# Minibinder design against SH3 domain-binding glutamic acid-rich-like protein

The target was the SH3 domain-binding glutamic acid-rich-like protein of jawed vertebrates. Its site spanned helices and loops, combining a hydrophobic patch with arginines and serines.

Target sequence: PVLCVYITRSPSRGIKKQQQDVLGFLEANKIEFEEKDIAANEENRKWMRENVPEDSRPASGNPLPPRLFNDSRYLGDYEAFFEARENNAVYAFLGLTAPPGSKEAEALAKQQA

Starting 80-residue minibinder: SEEEEEELEELFENIAFMVEMGAKDKVDEKGELITREEIMAIFYRILKAHKVSPENAKIFLKKFEKYIPENLSHLLKDNQ

Modelled complex:
């Protein structure tokens, strides 16, 4: 499985902050991912539009980046990522196993104890 | 207030981004650059879809008219 983050290389300020937060987290935690730019790449823009669930699409047609996918499986937008991180559930959100010793692994272990 | 102005500016920037992506989609579908009228149609559609108040729409229109030549000229047919 390949974690893909759909982004724009021509962001508004708000989008830029959100993309930096997502990508920075992935990089800091050495999580492998691919960036998919939608600004200059028509194919990526179309793919994202078609693969974000209908109930997550704006009425205006094109969903705002960032959007996270595991292969073709939609994971969520920035709000979903932020909430997962706040709940110490970001690895589960990404479809990954939390590393031993992480806050997320400890939280899971306490729930099972 | 300064917080209200900043929030309004961020909303405008997201609106403008959505218009730009919609305009790029239109160029891709047509296989050619588009007119200013086509960009404005996309702009108004997006304002309506996001239920922008009439007051804010007037503000955004003024900002968007300056935004087009500064940021969207590469999508315009004949720079019209």
């Amino acid at each position: 499985p390949v974690l893909c983050v759909y982004i724009t290389r021509s962001p508004s300020r708000g989008i830029k902050k959100q993309q930096q937060d997502v990508l920075g987290f992935l990089e800091a935690n050495k999580i492998e991912f691919e960036e998919k730019d939608i600004a200059a790449n028509e194919e990526n823009r179309k793919w994202m539009r078609e693969n974000v669930p209908e109930d997550s699409r704006p009425a205006s047609g094109n969903p705002l980046p960032p959007r996270l996918f595991n292969d073709s499986r939609y994971l969520g937008d920035y709000e979903a990522f932020f909430e997962a991180r706040e709940n110490n559930a970001v690895y589960a959100f990404l479809g990954l196993t939390a590393p031993p010793g992480s806050k997320e692994a400890e939280a899971l272990a306490k729930q099972q104890a | 207030s300064e917080e209200e102005e900043e929030e309004l500016e961020e909303l405008f920037e997201n609106i403008a981004f959505m218009v730009e992506m919609g305009a790029k989609d239109k160029v891709d579908e047509k296989g050619e650059l588009i007119t200013r009228e086509e960009i404005m149609a996309i702009f108004y559609r997006i304002l309506k879809a996001h239920k922008v108040s009439p007051e804010n729409a007037k503000i955004f229109l003024k900002k968007f008219e300056k935004y087009i030549p500064e940021n969207l000229s590469h999508l315009l047919k004949d720079n019209q």

All structures and binding outcomes here were computed, and none came from an assay. The binder's first helix ran from target R13, across I15 and L64, to R45 and R49, while its second helix met target A59 and S60. Each design was built on the best one so far, called the baseline, and compared with it.

## I46V and H50E

Binder I46 rested against target S60, and binder H50 hydrogen-bonded to the same serine. With I46V and H50E introduced, predicted binding stayed about the same, and neither was kept. V46 still touched the serine, and E50 preserved the hydrogen bond while adding some packing, which may explain the similar result.

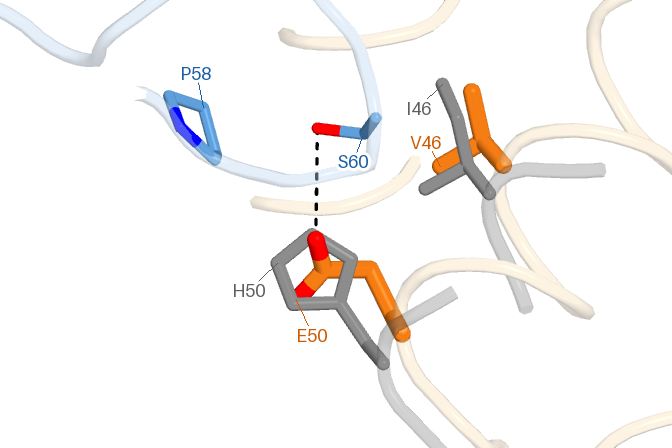
H50E and I46V beside target P58 and S60, with old side chains gray, new ones orange and target residues blue. Dashes in these pictures mark polar contacts in a single prediction; the text goes by what most predictions agree on, which may be fewer bonds.

## F17V and D28N

Binder F17 lay against target T8, I15, L64 and P65. Binder D28 formed a salt bridge with target R45, close to the like-charged E42. The prediction for F17V with D28N was that binding went down. No reliable pose emerged, so a smaller hydrophobic side chain and a lost charge were both possible causes.

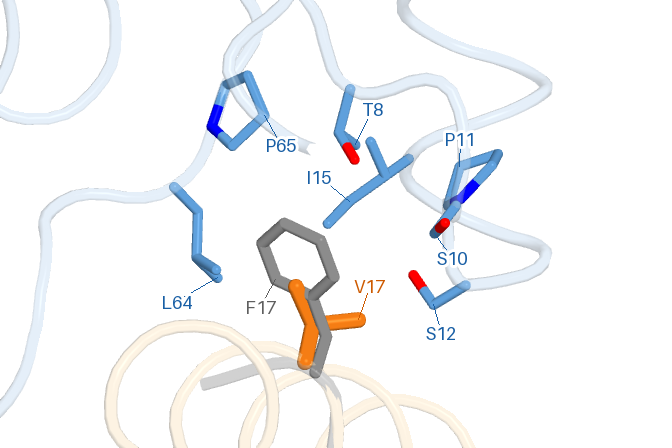
F17V among target T8, I15, L64 and P65.

## V19A and A49L

Binder V19, on the first helix, had no stable target contact, while A49, on the second, sat against target A59 and S60. Where V19A and A49L were made, predicted affinity slipped. The complex could not be modelled with confidence. Leucine may have crowded the target loop, or alanine may have loosened the binder's own packing.

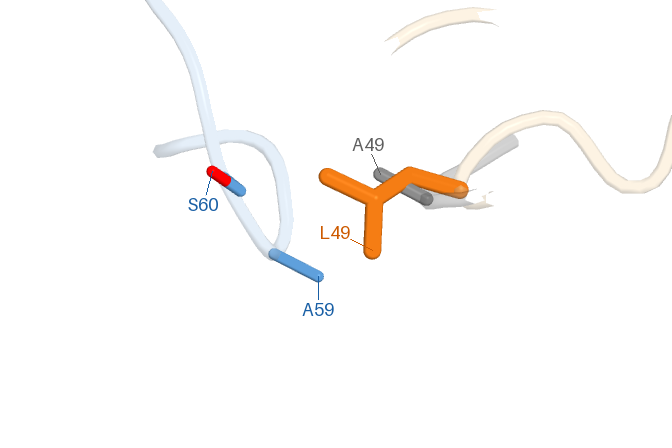
A49L beside target A59 and S60.

## D25T and A49L

Binder D25 formed salt bridges with target R45 and R49 and a hydrogen bond with N62, while binder A49 touched the S60 loop. Relative to the baseline, D25T with A49L was predicted to strongly disfavor complex formation. The pose was uncertain, but neutral threonine cannot form salt bridges, which plausibly added to any cost of the leucine.

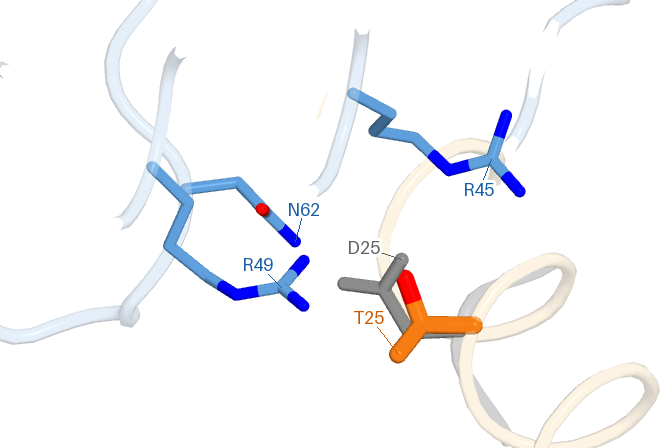
D25T overlaid on the baseline pose, near target R45, R49 and N62.

## D28K and A49L

Binder D28 paired with target R45, and binder A49 met target A59 and S60. With D28K and A49L introduced, predicted binding weakened greatly, leaving no dependable pose. Lysine might have suited target E42, but repulsion from target R45, along with the leucine's bulk, may have mattered more.

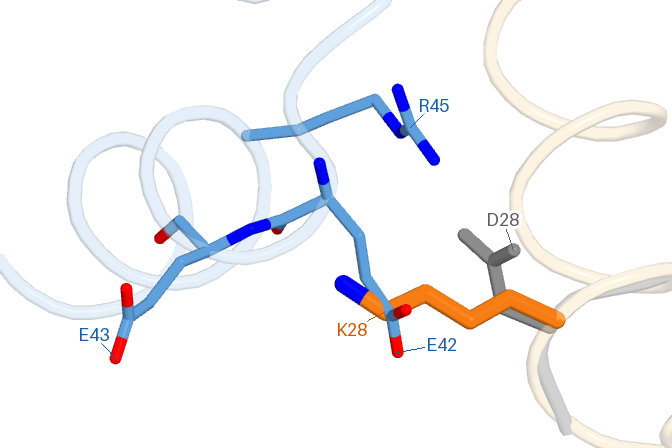
D28K overlaid on the baseline pose, near target E42, E43 and R45.

## F17E and D25Y

Binder F17 covered the target's hydrophobic patch, and binder D25 engaged its R45 and R49. For F17E with D25Y, the computed call was a steep fall in binding. No convincing pose was found. The mutations probably put a charge against nonpolar surface while removing one that the arginines had complemented.

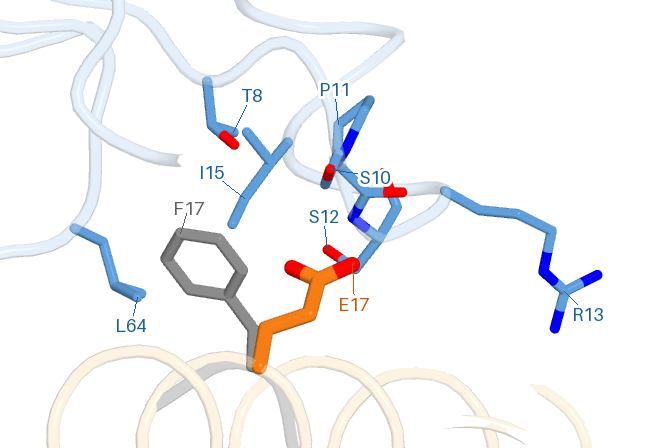
F17E overlaid on the baseline pose, near target T8, I15 and L64.

## D28E and H50E

Binder D28 lay against target E42 and paired with R45, while binder H50 hydrogen-bonded to target S60. Where D28E and H50E were made, predicted affinity climbed, and this design became the baseline.

Binder E50 kept the hydrogen bond and also packed against the serine. E28 stayed beside target E42 but lacked the salt bridge, and binder E10 gained a hydrogen bond to the backbone of target G14. Since H50E had made little difference alongside I46V, D28E may have contributed, but it was not tested alone and its contacts did not explain the gain.

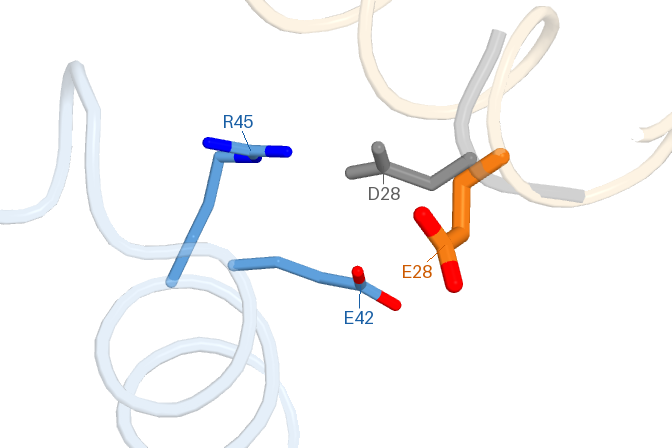
D28E beside target E42 and R45.

## L47V and A49L

On the binder's second helix, L47 made no lasting target contact and A49 touched target A59 and S60. Against the new baseline, L47V with A49L was predicted to disfavor complex formation. L49 reached the same residues, but hydrogen bonds to the target backbone disappeared, from binder R45 to S60 and from binder E10 to G14. The larger side chain may have nudged the binder out of place, though L47V could also have contributed.

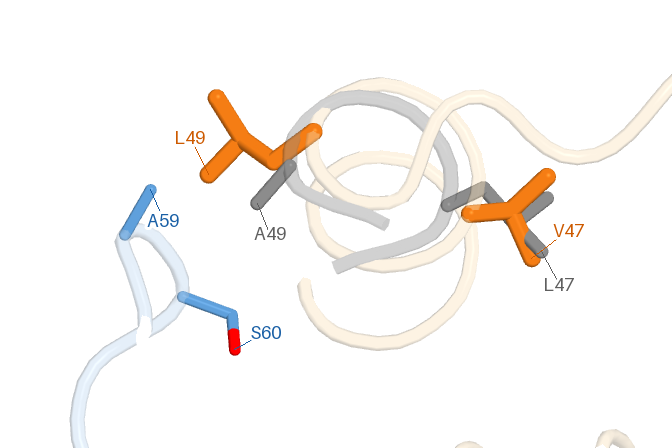
A49L and L47V with target A59 and S60.

## F17A and M21T

Binder F17 occupied the hydrophobic patch, and M21, a helical turn away, contacted target A39, R45 and N62. With F17A and M21T introduced, predicted binding weakened sharply. The binder could not be placed reliably, and shortening both side chains probably left too little nonpolar surface at the center of the interface.

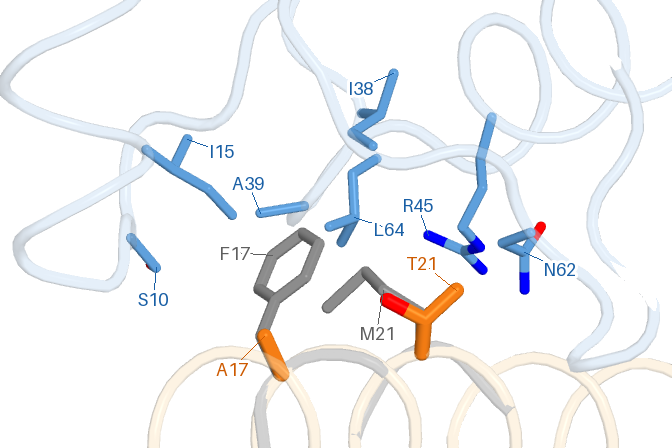
F17A and M21T overlaid on the baseline pose, near target I15, A39, R45, N62 and L64.

## S1G and K24L

Binder S1, at the chain's tip, had no regular target contact. Binder K24 hydrogen-bonded to the backbone of target A39 and leaned on target R45. The prediction for S1G with K24L put binding far down. L24 still touched the arginine but lost the hydrogen bond, while binder M21 left target A39 and binder E10 lost its bond to target G14. Leucine's lack of a side-chain donor seemed a likelier cause than the change at the tip.

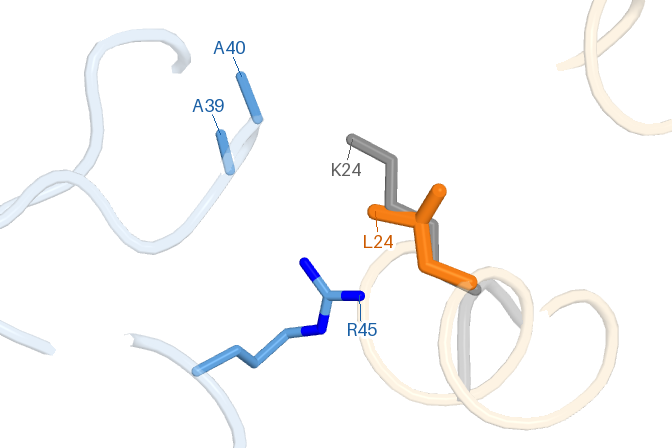
K24L beside target A39, A40 and R45.

## K24L and E28D

Binder K24 bonded to the target's A39 backbone, and binder E28 rested on target E42. Where K24L and E28D were made, predicted affinity dropped steeply, with no trustworthy pose. Removing the lysine's amine and shortening the neighboring acid may both have weakened this end of the interface.

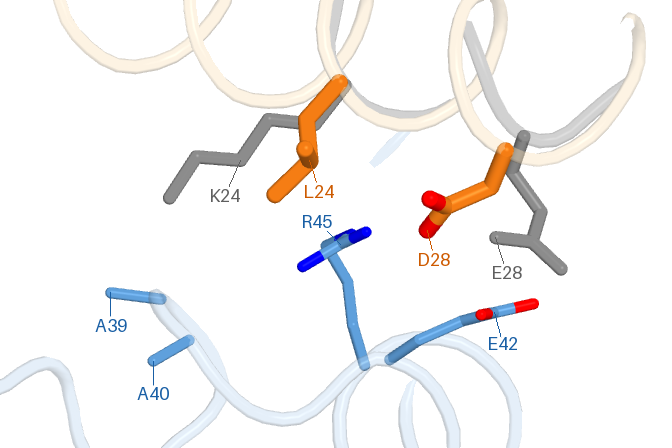
K24L and E28D overlaid on the baseline pose, near target A39, A40, E42 and R45.

## F17H and E50Q

Binder F17 contacted the patch around target I15 and L64, and binder E50 hydrogen-bonded to target S60. Relative to the baseline, F17H with E50Q was expected to disfavor complex formation heavily. The pose was unresolved. Glutamine can still hydrogen-bond, so the polar histidine facing a nonpolar patch was the more plausible problem, although the effects were not separated.

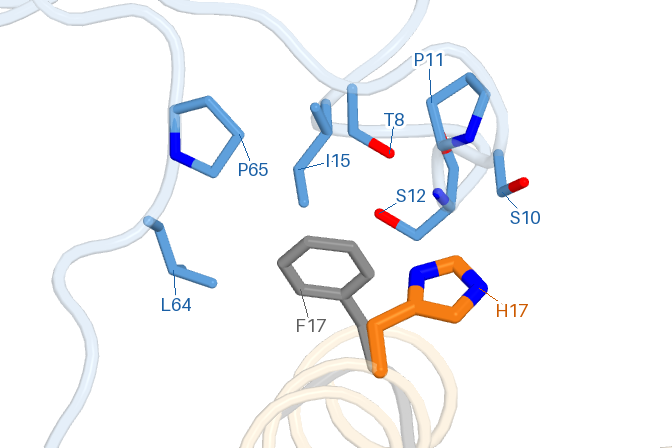
F17H overlaid on the baseline pose, near target T8, I15, L64 and P65.

## K24L and R45G

Binder K24 and the binder's own R45 hydrogen-bonded to the target backbone at A39 and S60, respectively. With K24L and R45G introduced, predicted binding weakened. Both bonds vanished: L24 only packed against target R45, and G45 had no stable contact. Binder E9 gained packing on target R13 as E13 lost it, and the binder's E10 bond to G14 and M21 contact with N62 were lost. The result again suggested that bonds to the target backbone mattered.

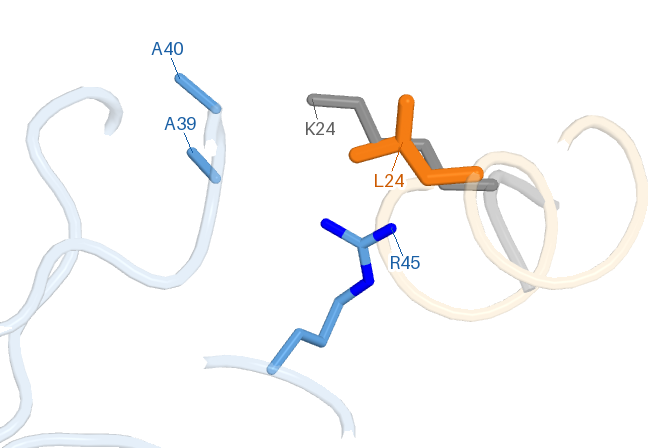
K24L near target A39, A40 and R45.

## F17V and E50D

Binder F17 touched target T8, I15, L64 and P65, and binder E50 bonded to target S60. For F17V with E50D, computed binding was down. V17 reached only target S12 and L64, and D50 scarcely grazed S60. Binder E10 and R45 lost their bonds to the target backbone, and M21 lost target A39. Shortening side chains on both helices may have loosened the fit.

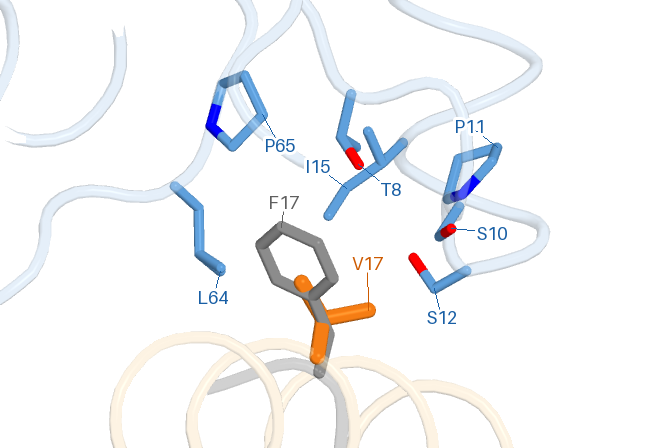
F17V near target T8, S12, I15, L64 and P65.

## E10R and E28D

Binder E10 touched target G14 and hydrogen-bonded to its backbone, while binder E28 sat against target E42. Where E10R and E28D were made, predicted affinity fell a long way. The binder adopted a different pose, with R10 against target E42 and D28 lacking any consistent contact. The charge reversal may have drawn the helix toward a different, acidic surface.

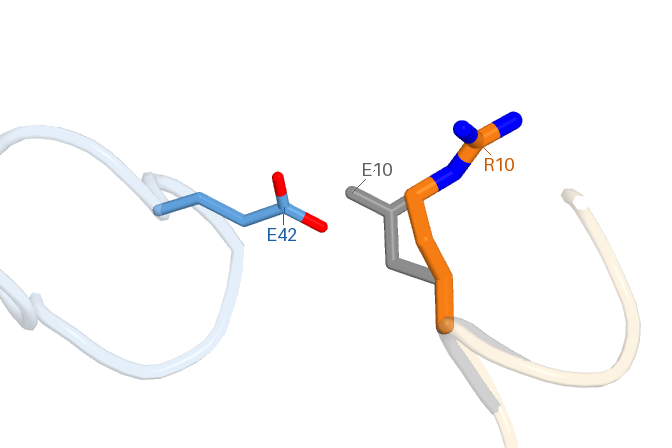
E10R beside target E42, with the old binder overlaid on the new pose.

## F17V and M21L

Binder F17 covered target T8, I15, L64 and P65, and binder M21 met target A39, R45 and N62. Relative to the baseline, F17V with M21L was predicted to favor complex formation, and both mutations were kept.

V17 packed against target S12, I15 and L64, and L21 reached target I38 while retaining R45 and N62. The gain came despite losing binder E10's bond to target G14 and binder K24's packing on target R45. Because F17V had fared worse with other partners, valine and leucine may have fitted well as a pair, or leucine may have outweighed a cost of valine.

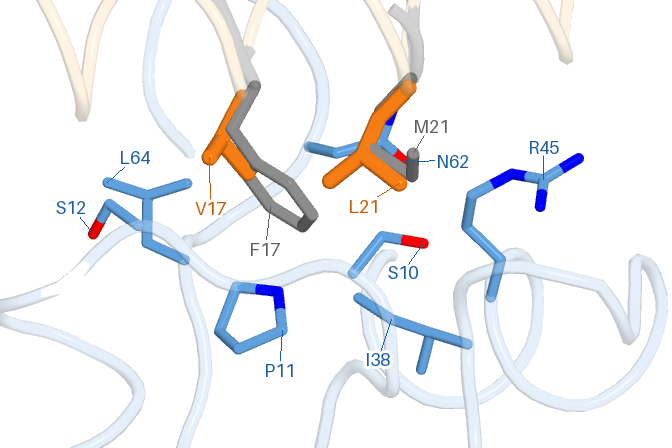
F17V and M21L among target S12, I38, R45, N62 and L64.

## F17V, M21L, D28E and H50E together

The best design carried these four mutations. Its predicted binding was far better than the starting design's, and its interface was modelled with confidence.

Final sequence: SEEEEEELEELFENIAVMVELGAKDKVEEKGELITREEIMAIFYRILKAEKVSPENAKIFLKKFEKYIPENLSHLLKDNQ

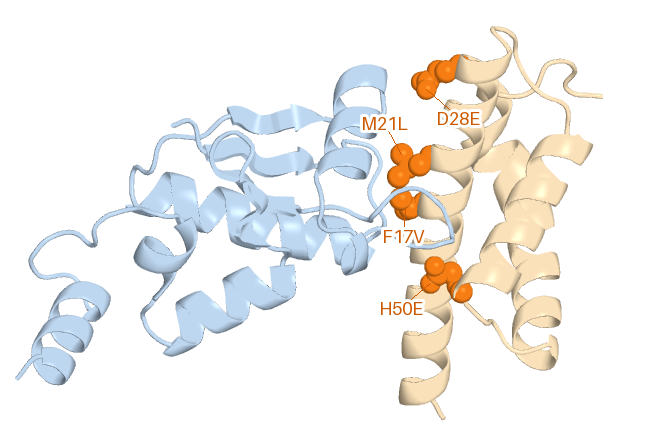
The final complex, with the target pale blue, the binder pale orange and side chains that differ from the start as orange spheres.

## What the target wanted from a binder

The predictions favored a hydrophobic center on the binder's first helix, with V17, M18 and L21 covering target I15, I38 and L64. Position 17 did not need an aromatic ring, but valine appeared in an improved design only alongside L21.

Around that center, the favored design matched acids to arginines: binder E9 and E13 to target R13, and binder D25 to target R45 and R49. Binder E28 also bridged to target R45 in the final model, despite the nearby E42. Hydrogen bonds ran from binder N14 to target S12, from K24 to the target's A39 backbone, and from binder R45 and E50 to target S60, where I46 and the small A49 packed. Binder E9, E13, N14 and M18 were never varied, so their roles rested on modelled contacts alone.

The predictions disfavored designs with alanine or a polar residue at binder position 17, leucine at 24 or 49, arginine at 10, or no acid at 25 or 28, as well as those that shortened E28 or E50 to aspartate. All mutations came in pairs, so these preferences remained inferences about single positions.